User: How does this 86-residue minibinder sit on its target, a GNAT family acetyltransferase from Streptomyces?

Target: MTPVLHTERLTFRPYRPEDEDVFVALLRDEEVCRWMGQERVPEADLRTLFRAILTDVYPQHRFDVWGLWREEVYVGHAEVKKTGNADGHELITALAPQYWGRGLGTEVVRGLLRHAADNLGRKEAYGMVGADNTASLAMCRRLGFRHVRDVVGDDGTVTRLVVIPTTDPD

Starting design: MSKEEKKEQIAKAADIFYDLVAKGKLGNNKAFSDAAKKVKALGPTGEQIAGHLLVVIHEHRSSLSSKNKKQAAEKAKELLKKLLES

This is the structural model for those sequences.
Amino acid sequence: MTPVLHTERLTFRPYRPEDEDVFVALLRDEEVCRWMGQERVPEADLRTLFRAILTDVYPQHRFDVWGLWREEVYVGHAEVKKTGNADGHELITALAPQYWGRGLGTEVVRGLLRHAADNLGRKEAYGMVGADNTASLAMCRRLGFRHVRDVVGDDGTVTRLVVIPTTDPD
Amino acid sequence: MSKEEKKEQIAKAADIFYDLVAKGKLGNNKAFSDAAKKVKALGPTGEQIAGHLLVVIHEHRSSLSSKNKKQAAEKAKELLKKLLES
């Protein structure tokens, strides 16, 4: 079961059935989709996915998925899951646009890194970032992510595989 | 629901999604959504199967948008095989 996590300002909480609408609204937001480098997914498919997270992902511990809460206010989404692009785990983050530019993205990544180290026993974690997403790439550099390689899509889009240690070396 | 009814829903869902995979459309949002509607209409088992495959697509999203989308298709086929054997 995905654990509850805490950072300075946020609670990472597994989704509950009543969170479906906020999950869908976030992941269909045009700016969020652009930041994630993803086409907007049909609403019905996101609702089916959300329900499958509750009924399949959480009970079987397939991967970790959280809503991000500042007290009782929903601010975003986070995941830690195995990736097909490396032998390891990928970090996924998305924040509602009104919360961008406040250091919350960095705070979320650090919380996910602690989880990967403490709960998953991982020494490294990965990210996949669109090569044209300069803001996300800048955040990754500030956090200490290192470029591993590029992944080129069929349409010529370039996504960067990046890696970071989950803890500082002793 | 009887075991026979559940097996029939799984088989019909697998046929719909195997066709999607064979056509190279697994990562196409519209084609997937149309297939998922047909599968969900089969009943509660169809809804559950659509959810499982959406989880697979979500897990492998970066591969579906790259030269590695064959890996995602093979994992979707393995999921469907396991469901048919259960």
């Amino acid at each position: 079961m995905t654990p509850v996590l805490h950072t300075e300002r946020l609670t990472f909480r597994p989704y509950r059935p009543e969170d479906e609408d906020v999950f869908v609204a976030l992941l269909r937001d045009e700016e969020v989709c652009r930041w994630m480098g993803q086409e907007r997914v049909p609403e019905a498919d996101l609702r089916t996915l959300f329900r499958a997270i509750l009924t399949d992902v959480y009970p079987q511990h397939r991967f970790d998925v959280w809503g991000l809460w500042r007290e009782e206010v929903y601010v975003g989404h986070a995941e830690v899951k195995k990736t097909g692009n490396a032998d390891g785990h990928e970090l996924i983050t998305a924040l509602a646009p009104q919360y961008w530019g406040r250091g919350l993205g960095t705070e979320v990544v650090r919380g996910l890194l602690r989880h990967a180290a403490d709960n998953l026993g991982r020494k490294e974690a990965y990210g996949m970032v669109g090569a044209d997403n300069t803001a996300s790439l800048a955040m990754c550099r500030r956090l200490g992510f290192r470029h591993v390689r590029d992944v080129v899509g069929d349409d010529g889009t370039v996504t960067r595989l990046v890696v970071i240690p989950t803890t500082d070396p002793d | 629901m009887s075991k026979e009814e559940k097996k029939e829903q799984i088989a019909k869902a697998a046929d719909i999604f195997y066709d999607l995979v064979a056509k190279g459309k697994l990562g196409n949002n519209k084609a997937f959504s149309d297939a998922a509607k047909k599968v969900k209409a089969l009943g509660p088992t169809g809804e559950q199967i659509a959810g499982h495959l959406l989880v697979v697509i979500h897990e492998h999203r970066s591969s579906l948008s790259s030269k590695n989308k064959k890996q995602a298709a093979e994992k979707a086929k393995e999921l469907l095989k396991k469901l048919l054997e259960s």

Model: The binder's third helix lies against a target helix, with Leu54 and Val55 meeting a nonpolar patch around the target's Leu49, Ala52 and Val57. Its second helix, a loop and its fourth helix add mostly polar contacts. Every structure and change in binding described here is a prediction, not a measurement. The starting design is the reference until another improves on it.

User: What does changing the binder's histidine 58 to tyrosine do?

Model: His58, in helix 3, rests against the target's Leu49, Phe63 and Glu79, hydrogen-bonds to Glu79 and makes a backbone hydrogen bond to Lys81. Computed binding goes down sharply. No reliable bound arrangement emerges, perhaps because tyrosine is too long for this site.

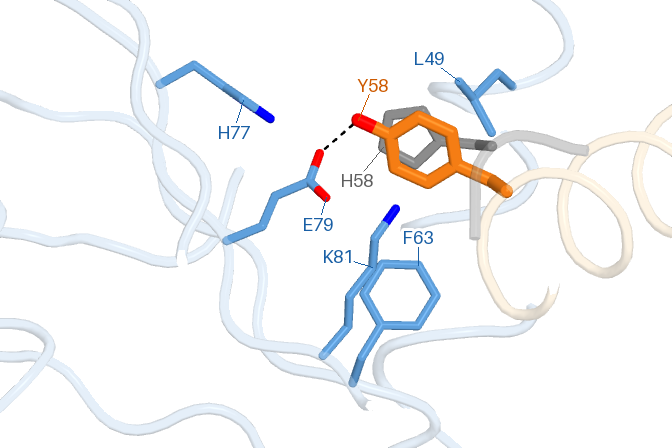
Histidine 58 to tyrosine, with the old side chain gray, the new one orange and target residues, including Leu49, Phe63 and Glu79, blue. Dashes in these pictures mark polar contacts in a single prediction; some don't hold up in repeat predictions, and the text doesn't count them.

User: What about glycine 51 to serine, valine 55 to glutamate, arginine 61 to tyrosine and serine 63 to histidine?

Model: In helix 3, Gly51 grazes the target's Thr48 and Ala52, and Val55 packs against Ala52 and Val57. In the loop, Arg61 leans on target Gln38 and Ser63 brushes Asn85. This design is expected to be a much weaker binder, and its placement is uncertain. Burying a charge at 55 is a plausible cause, though no substitution is isolated.

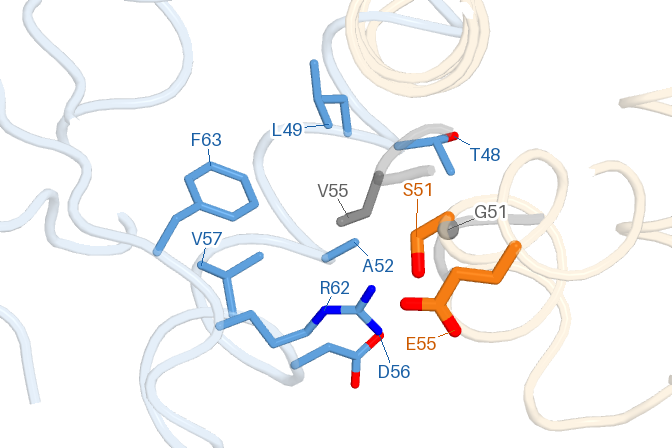
Valine 55 to glutamate and glycine 51 to serine, overlaid on the reference pose near target Thr48, Ala52 and Val57.

User: And histidine 52 to glutamate alone?

Model: His52, in helix 3, touches and hydrogen-bonds to the target's Asp56. Predicted affinity is about the same, so the reference stays. Glu52 puts like charges together, as does binder Lys75 near target Arg62. New contacts from binder Ser62 and Leu64 to target Asn85 and Val151 may compensate.

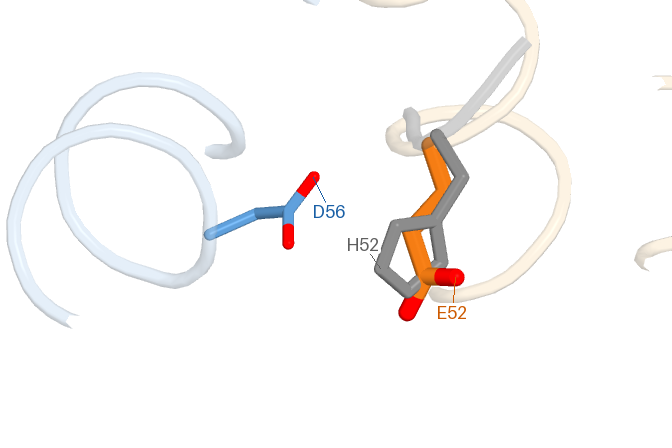
Histidine 52 to glutamate beside target Asp56.

User: How about lysine 40 to valine, alanine 50 to aspartate, valine 56 to glutamate and serine 65 to tyrosine?

Model: Lys40, in helix 2, hydrogen-bonds to the target's Thr48 and Ala44 backbone. The other three lightly touch target Thr48, Arg62 and Asp154, respectively. The set is expected to reduce affinity greatly, leaving no dependable pose. Valine cannot make lysine's side-chain hydrogen bonds, which may contribute.

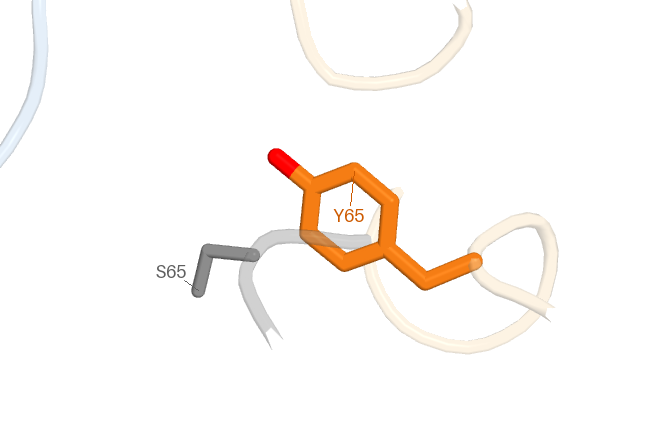
Serine 65 to tyrosine, overlaid on the reference pose, with no target residue close enough to draw.

User: What happens with asparagine 29 to tyrosine, serine 33 to lysine, histidine 58 to phenylalanine and glutamate 59 to valine?

Model: Asn29 and Ser33, in helix 2, hydrogen-bond to the target's Glu39 and Asp45. His58 bonds to target Glu79, while its neighbor Glu59 forms a salt bridge with target Arg62 and rests on Phe63. Computed binding drops steeply, and the binder finds no clear position. Losing several polar partnerships at once could explain it.

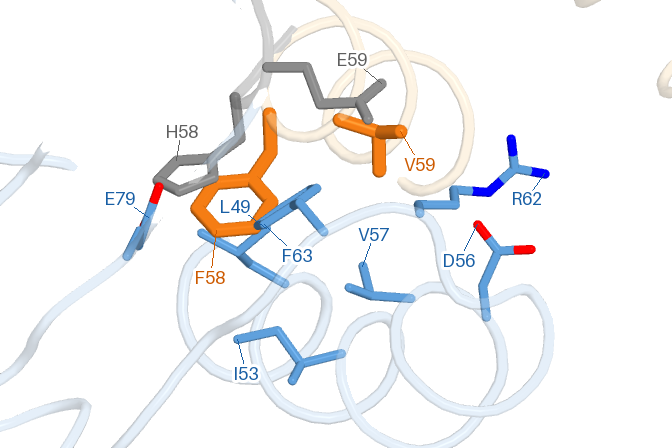
Histidine 58 to phenylalanine and glutamate 59 to valine near target Arg62, Phe63 and Glu79.

User: And arginine 61 to histidine with serine 66 to aspartate?

Model: Arg61 lies against the target's Gln38, and Ser66, in helix 4, skims target Asp154. Expected affinity hardly moves, and neither substitution is kept. His61 only grazes the target, Asp66 sits near the like-charged Asp154, and binder Asn29 loses its bond to target Glu39. These contacts seem to matter little here.

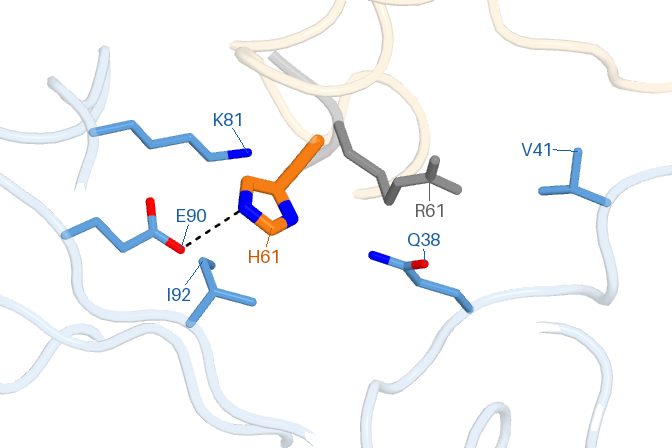
Arginine 61 to histidine near target Gln38, Lys81 and Ile92.

User: What about serine 33 to alanine, glutamate 59 to asparagine, serine 62 to glycine and serine 65 to leucine?

Model: Ser33 bonds to the target's Asp45 and Glu59 pairs with its Arg62. In the loop, Ser62 rests on target Met128 and Ser65 brushes Asp154. A far weaker binder is expected, with no trustworthy pose. Removing a hydroxyl and a charge from the helices while loosening the loop may all play a part.

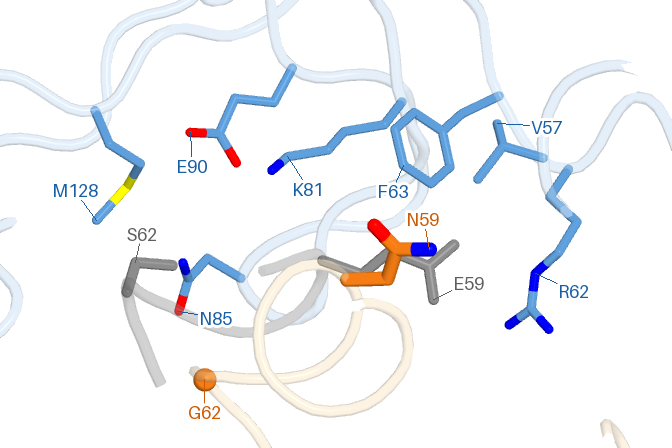
Glutamate 59 to asparagine and serine 62 to glycine, overlaid on the reference pose near target Arg62, Phe63 and Met128.

User: What does valine 21 to isoleucine do?

Model: Val21, in helix 1, has no lasting contact with the target. The substitution is expected to enhance affinity greatly, and this design becomes the reference. Ile21 makes no steady contact either, so the contacts do not explain the gain. Its extra carbon might improve packing within the binder.

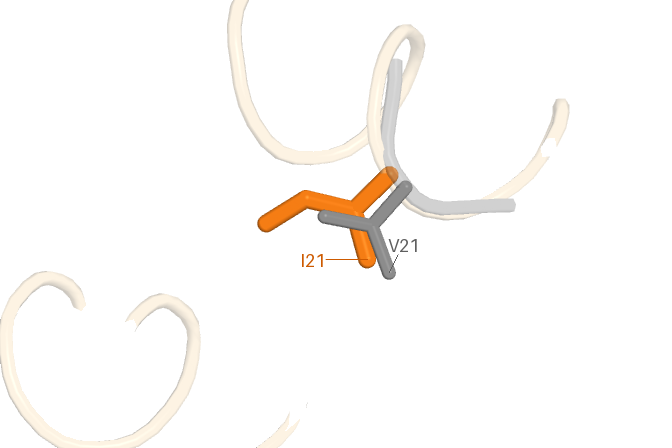
Valine 21 to isoleucine, with no target residue close enough to draw.

User: From there, what about asparagine 29 to glutamate, serine 33 to glutamate, alanine 36 to tyrosine and histidine 52 to threonine?

Model: Asn29 now skims the target loop from Glu39 to Pro42. Ser33 touches target Pro42 and bonds to Asp45, which binder Ala36 grazes, and His52 bonds to target Asp56. Computed binding goes far down, without a settled pose. The new glutamates may be repelled by the target's Glu39 and Asp45, and tyrosine may crowd the helix.

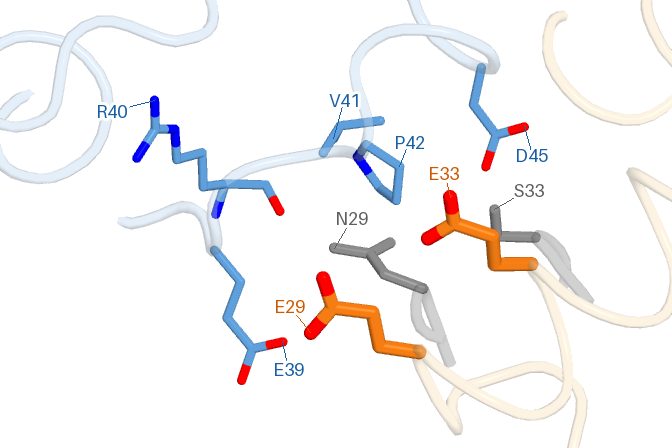
Asparagine 29 to glutamate and serine 33 to glutamate, overlaid on the reference pose near target Glu39, Pro42 and Asp45.

User: And valine 55 to proline, glutamate 59 to aspartate, serine 62 to glycine and lysine 69 to arginine?

Model: Val55 meets the target's Ala52 and Val57, and Ser62 now bonds to its Glu90. Glu59 and helix 4's Lys69 form salt bridges with target Arg62 and Asp154. The combination is expected to reduce affinity severely. No convincing complex forms; proline, which disrupts helices, is one suspect.

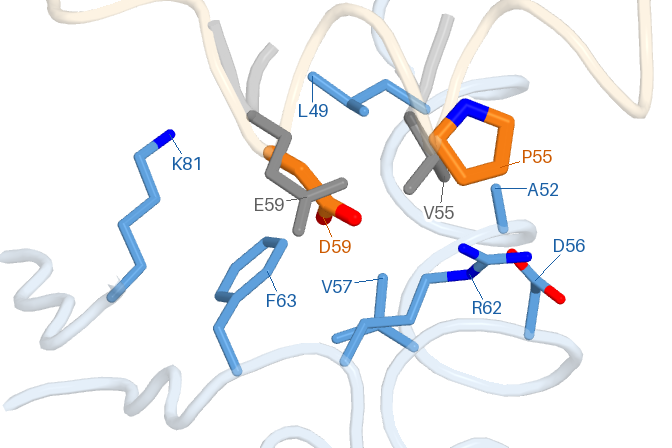
Valine 55 to proline and glutamate 59 to aspartate near target Ala52, Val57 and Arg62.

User: How does arginine 61 to tyrosine with serine 65 to isoleucine fare?

Model: Arg61 leans on the target's Gln38, and Ser65 just reaches its Val151. This is expected to be a much weaker binder. Neither new residue holds a contact, and binder Ser63 and Asn68 lose their bonds to target Asn85, with Asn68 also leaving Gly84. The bulky, less polar pair may shift the loop.

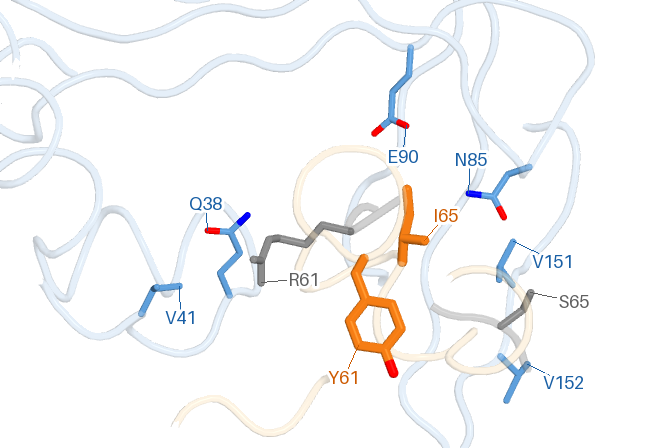
Arginine 61 to tyrosine and serine 65 to isoleucine near target Gln38, Asn85 and Val151.

User: What about lysine 40 to tyrosine, leucine 54 to histidine, arginine 61 to methionine and lysine 69 to proline?

Model: Lys40 now pairs with the target's Asp45 and bonds to Thr48, and Leu54 nestles against both and Leu49. Arg61 touches target Gln38, and Lys69 pairs with Asp154. Predicted affinity falls heavily, and the placement is unresolved. Likely costs include both salt bridges and a polar ring replacing leucine.

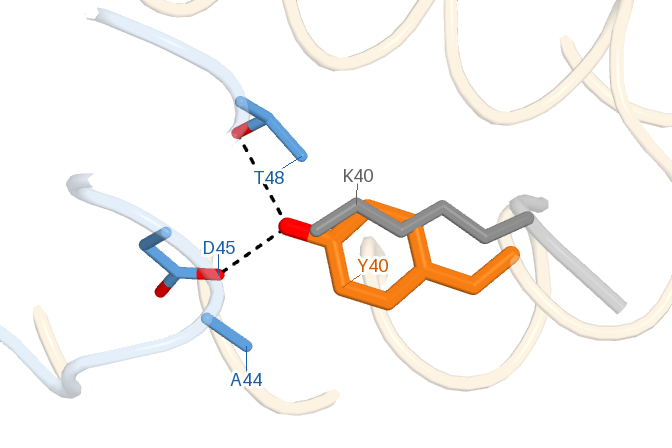
Lysine 40 to tyrosine near target Ala44, Asp45 and Thr48.

User: And asparagine 68 to glutamate?

Model: Asn68, in helix 4, rests on the target's Gly84 and bonds to Asn85. Computed binding is essentially unchanged, and the reference stands. Glu68 keeps both contacts and adds a bond to the Gly84 backbone, perhaps offset by the cost of taking a charge partly out of water.

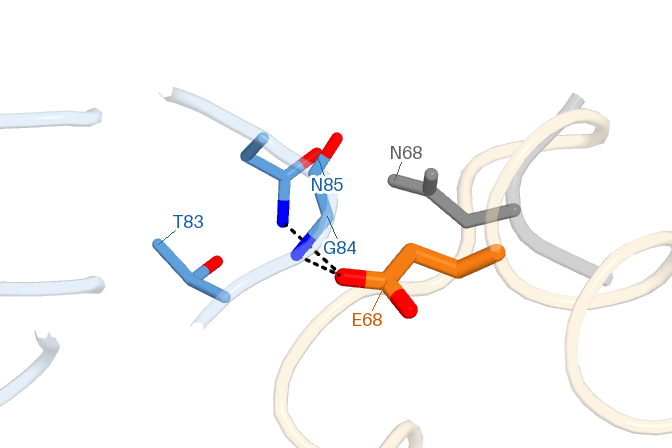
Asparagine 68 to glutamate beside target Thr83, Gly84 and Asn85.

User: What about histidine 52 to lysine with histidine 58 to asparagine?

Model: His52 bonds to the target's Asp56, and His58 sits among its Leu49, Phe63, Glu79 and Lys81. Computed binding goes up, making this the reference. Lys52 forms a salt bridge with Asp56. Asn58 leaves Phe63 but still touches Leu49 and keeps the bonds to Glu79 and Lys81. Binder Ser63 loses its bond to target Asn85, and Asn68 its packing on Gly84. Charge pairing and a compact polar side chain may both help, but their shares cannot be separated.

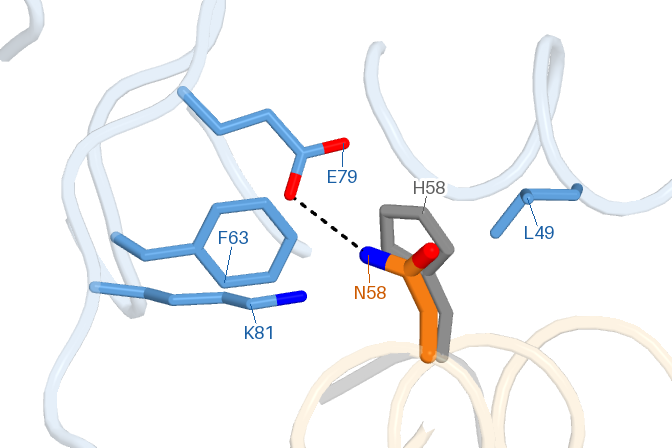
Histidine 58 to asparagine among target Leu49, Phe63, Glu79 and Lys81.

User: How about asparagine 29 to glutamine with serine 65 to threonine?

Model: Asn29 skims the target loop around Arg40, and Ser65 brushes target Val151 and Val152. The pair is expected to reduce affinity greatly. Gln29 bonds to the target's Arg40 backbone and touches Val41, Thr65 bonds backbone to backbone with target Asp154, and Val55 reaches target Phe63. However, the binder loses Lys40's packing on target Thr48, Lys52's salt bridge and Asn58's bond to target Glu79. Gains at the edges may come at the center's expense.

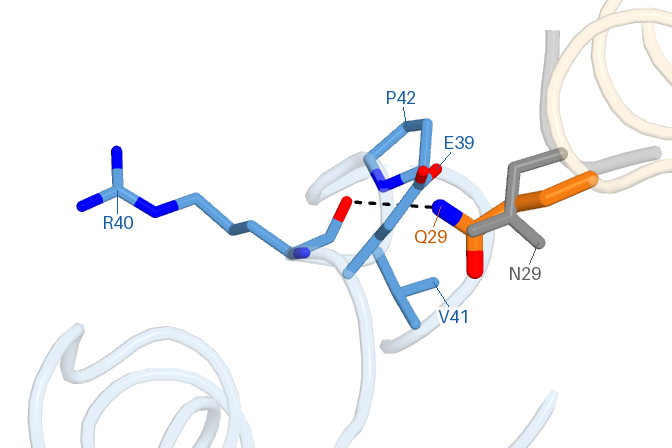
Asparagine 29 to glutamine beside target Glu39, Arg40, Val41 and Pro42.

User: And asparagine 29 to glutamine, arginine 61 to lysine, serine 65 to threonine and asparagine 68 to glutamine?

Model: Asn29 and Ser65 make the same light contacts, Arg61 lies on the target's Gln38, and Asn68 bonds to its Asn85. This design is expected to be a stronger binder and becomes the reference. Gln29 bonds to the target's Arg40 backbone and packs against Val41 and Pro42. Lys61 adds a bond to Gln38, Gln68 keeps the one to Asn85, and Thr65 only grazes the target. Binder Asn58 trades its bond to target Glu79 for another to Lys81, while binder Ser62 and Leu64 gain contacts with target Thr83 and Val151. Only Lys61 and Gln68 distinguish this from the previous design, so one or both appear responsible for the reversal.

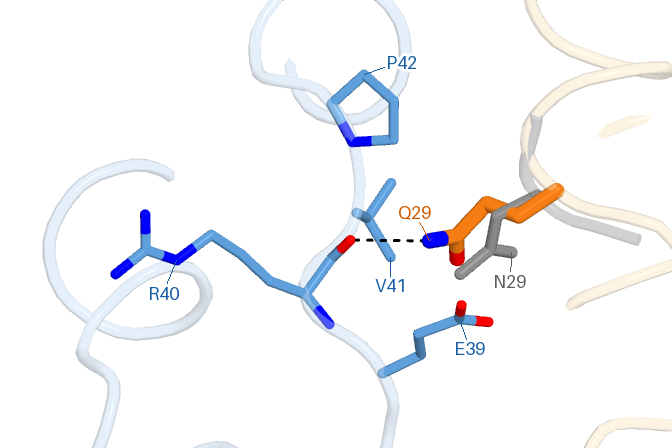
Asparagine 29 to glutamine in this design, near target Arg40, Val41 and Pro42.

User: Which design comes out best, and what does this target want?

Model: That last design, which is expected to be a far stronger binder than the start and has a confidently predicted interface. It carries Ile21, Gln29, Lys52, Asn58, Lys61, Thr65 and Gln68.

Final design: MSKEEKKEQIAKAADIFYDLIAKGKLGNQKAFSDAAKKVKALGPTGEQIAGKLLVVINEHKSSLTSKQKKQAAEKAKELLKKLLES

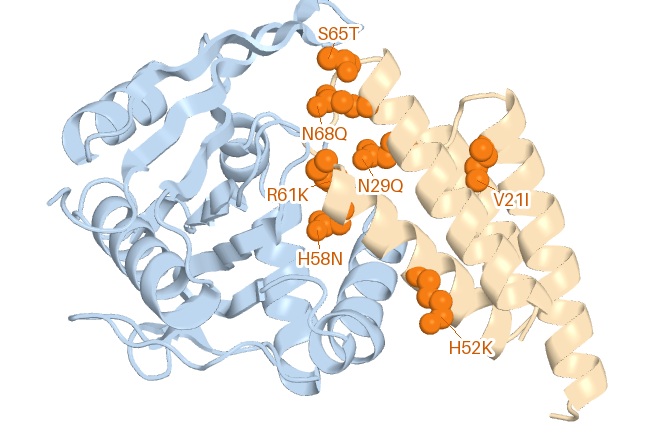
The final complex, with the target pale blue, the binder pale orange and side chains that differ from the start as orange spheres.

The predictions favor a nonpolar center, with binder Leu54 and Val55 on the target's Leu49, Ala52 and Val57. Around it they favor complementary charges: lysines at 40, 52 and 69 facing target Asp45, Asp56 and Asp154, and glutamates at 47 and 59 facing target Arg51 and Arg62. Compact polar residues suit binder positions 33, 58 and 62, while the longer Gln29, Lys61 and Gln68 hydrogen-bond to target loops and Leu64 rests on target Val151. Isoleucine at 21, outside the interface, is the only predicted gain traced to a single substitution.

The predictions disfavor tyrosine at 58. Less certainly, since these come in combinations, they disfavor charge at 55, acids at 29 and 33, prolines in the helices and bulky hydrophobic residues at 61 and 65. New contacts at the edge do not by themselves mean better computed binding, especially when central ones are lost.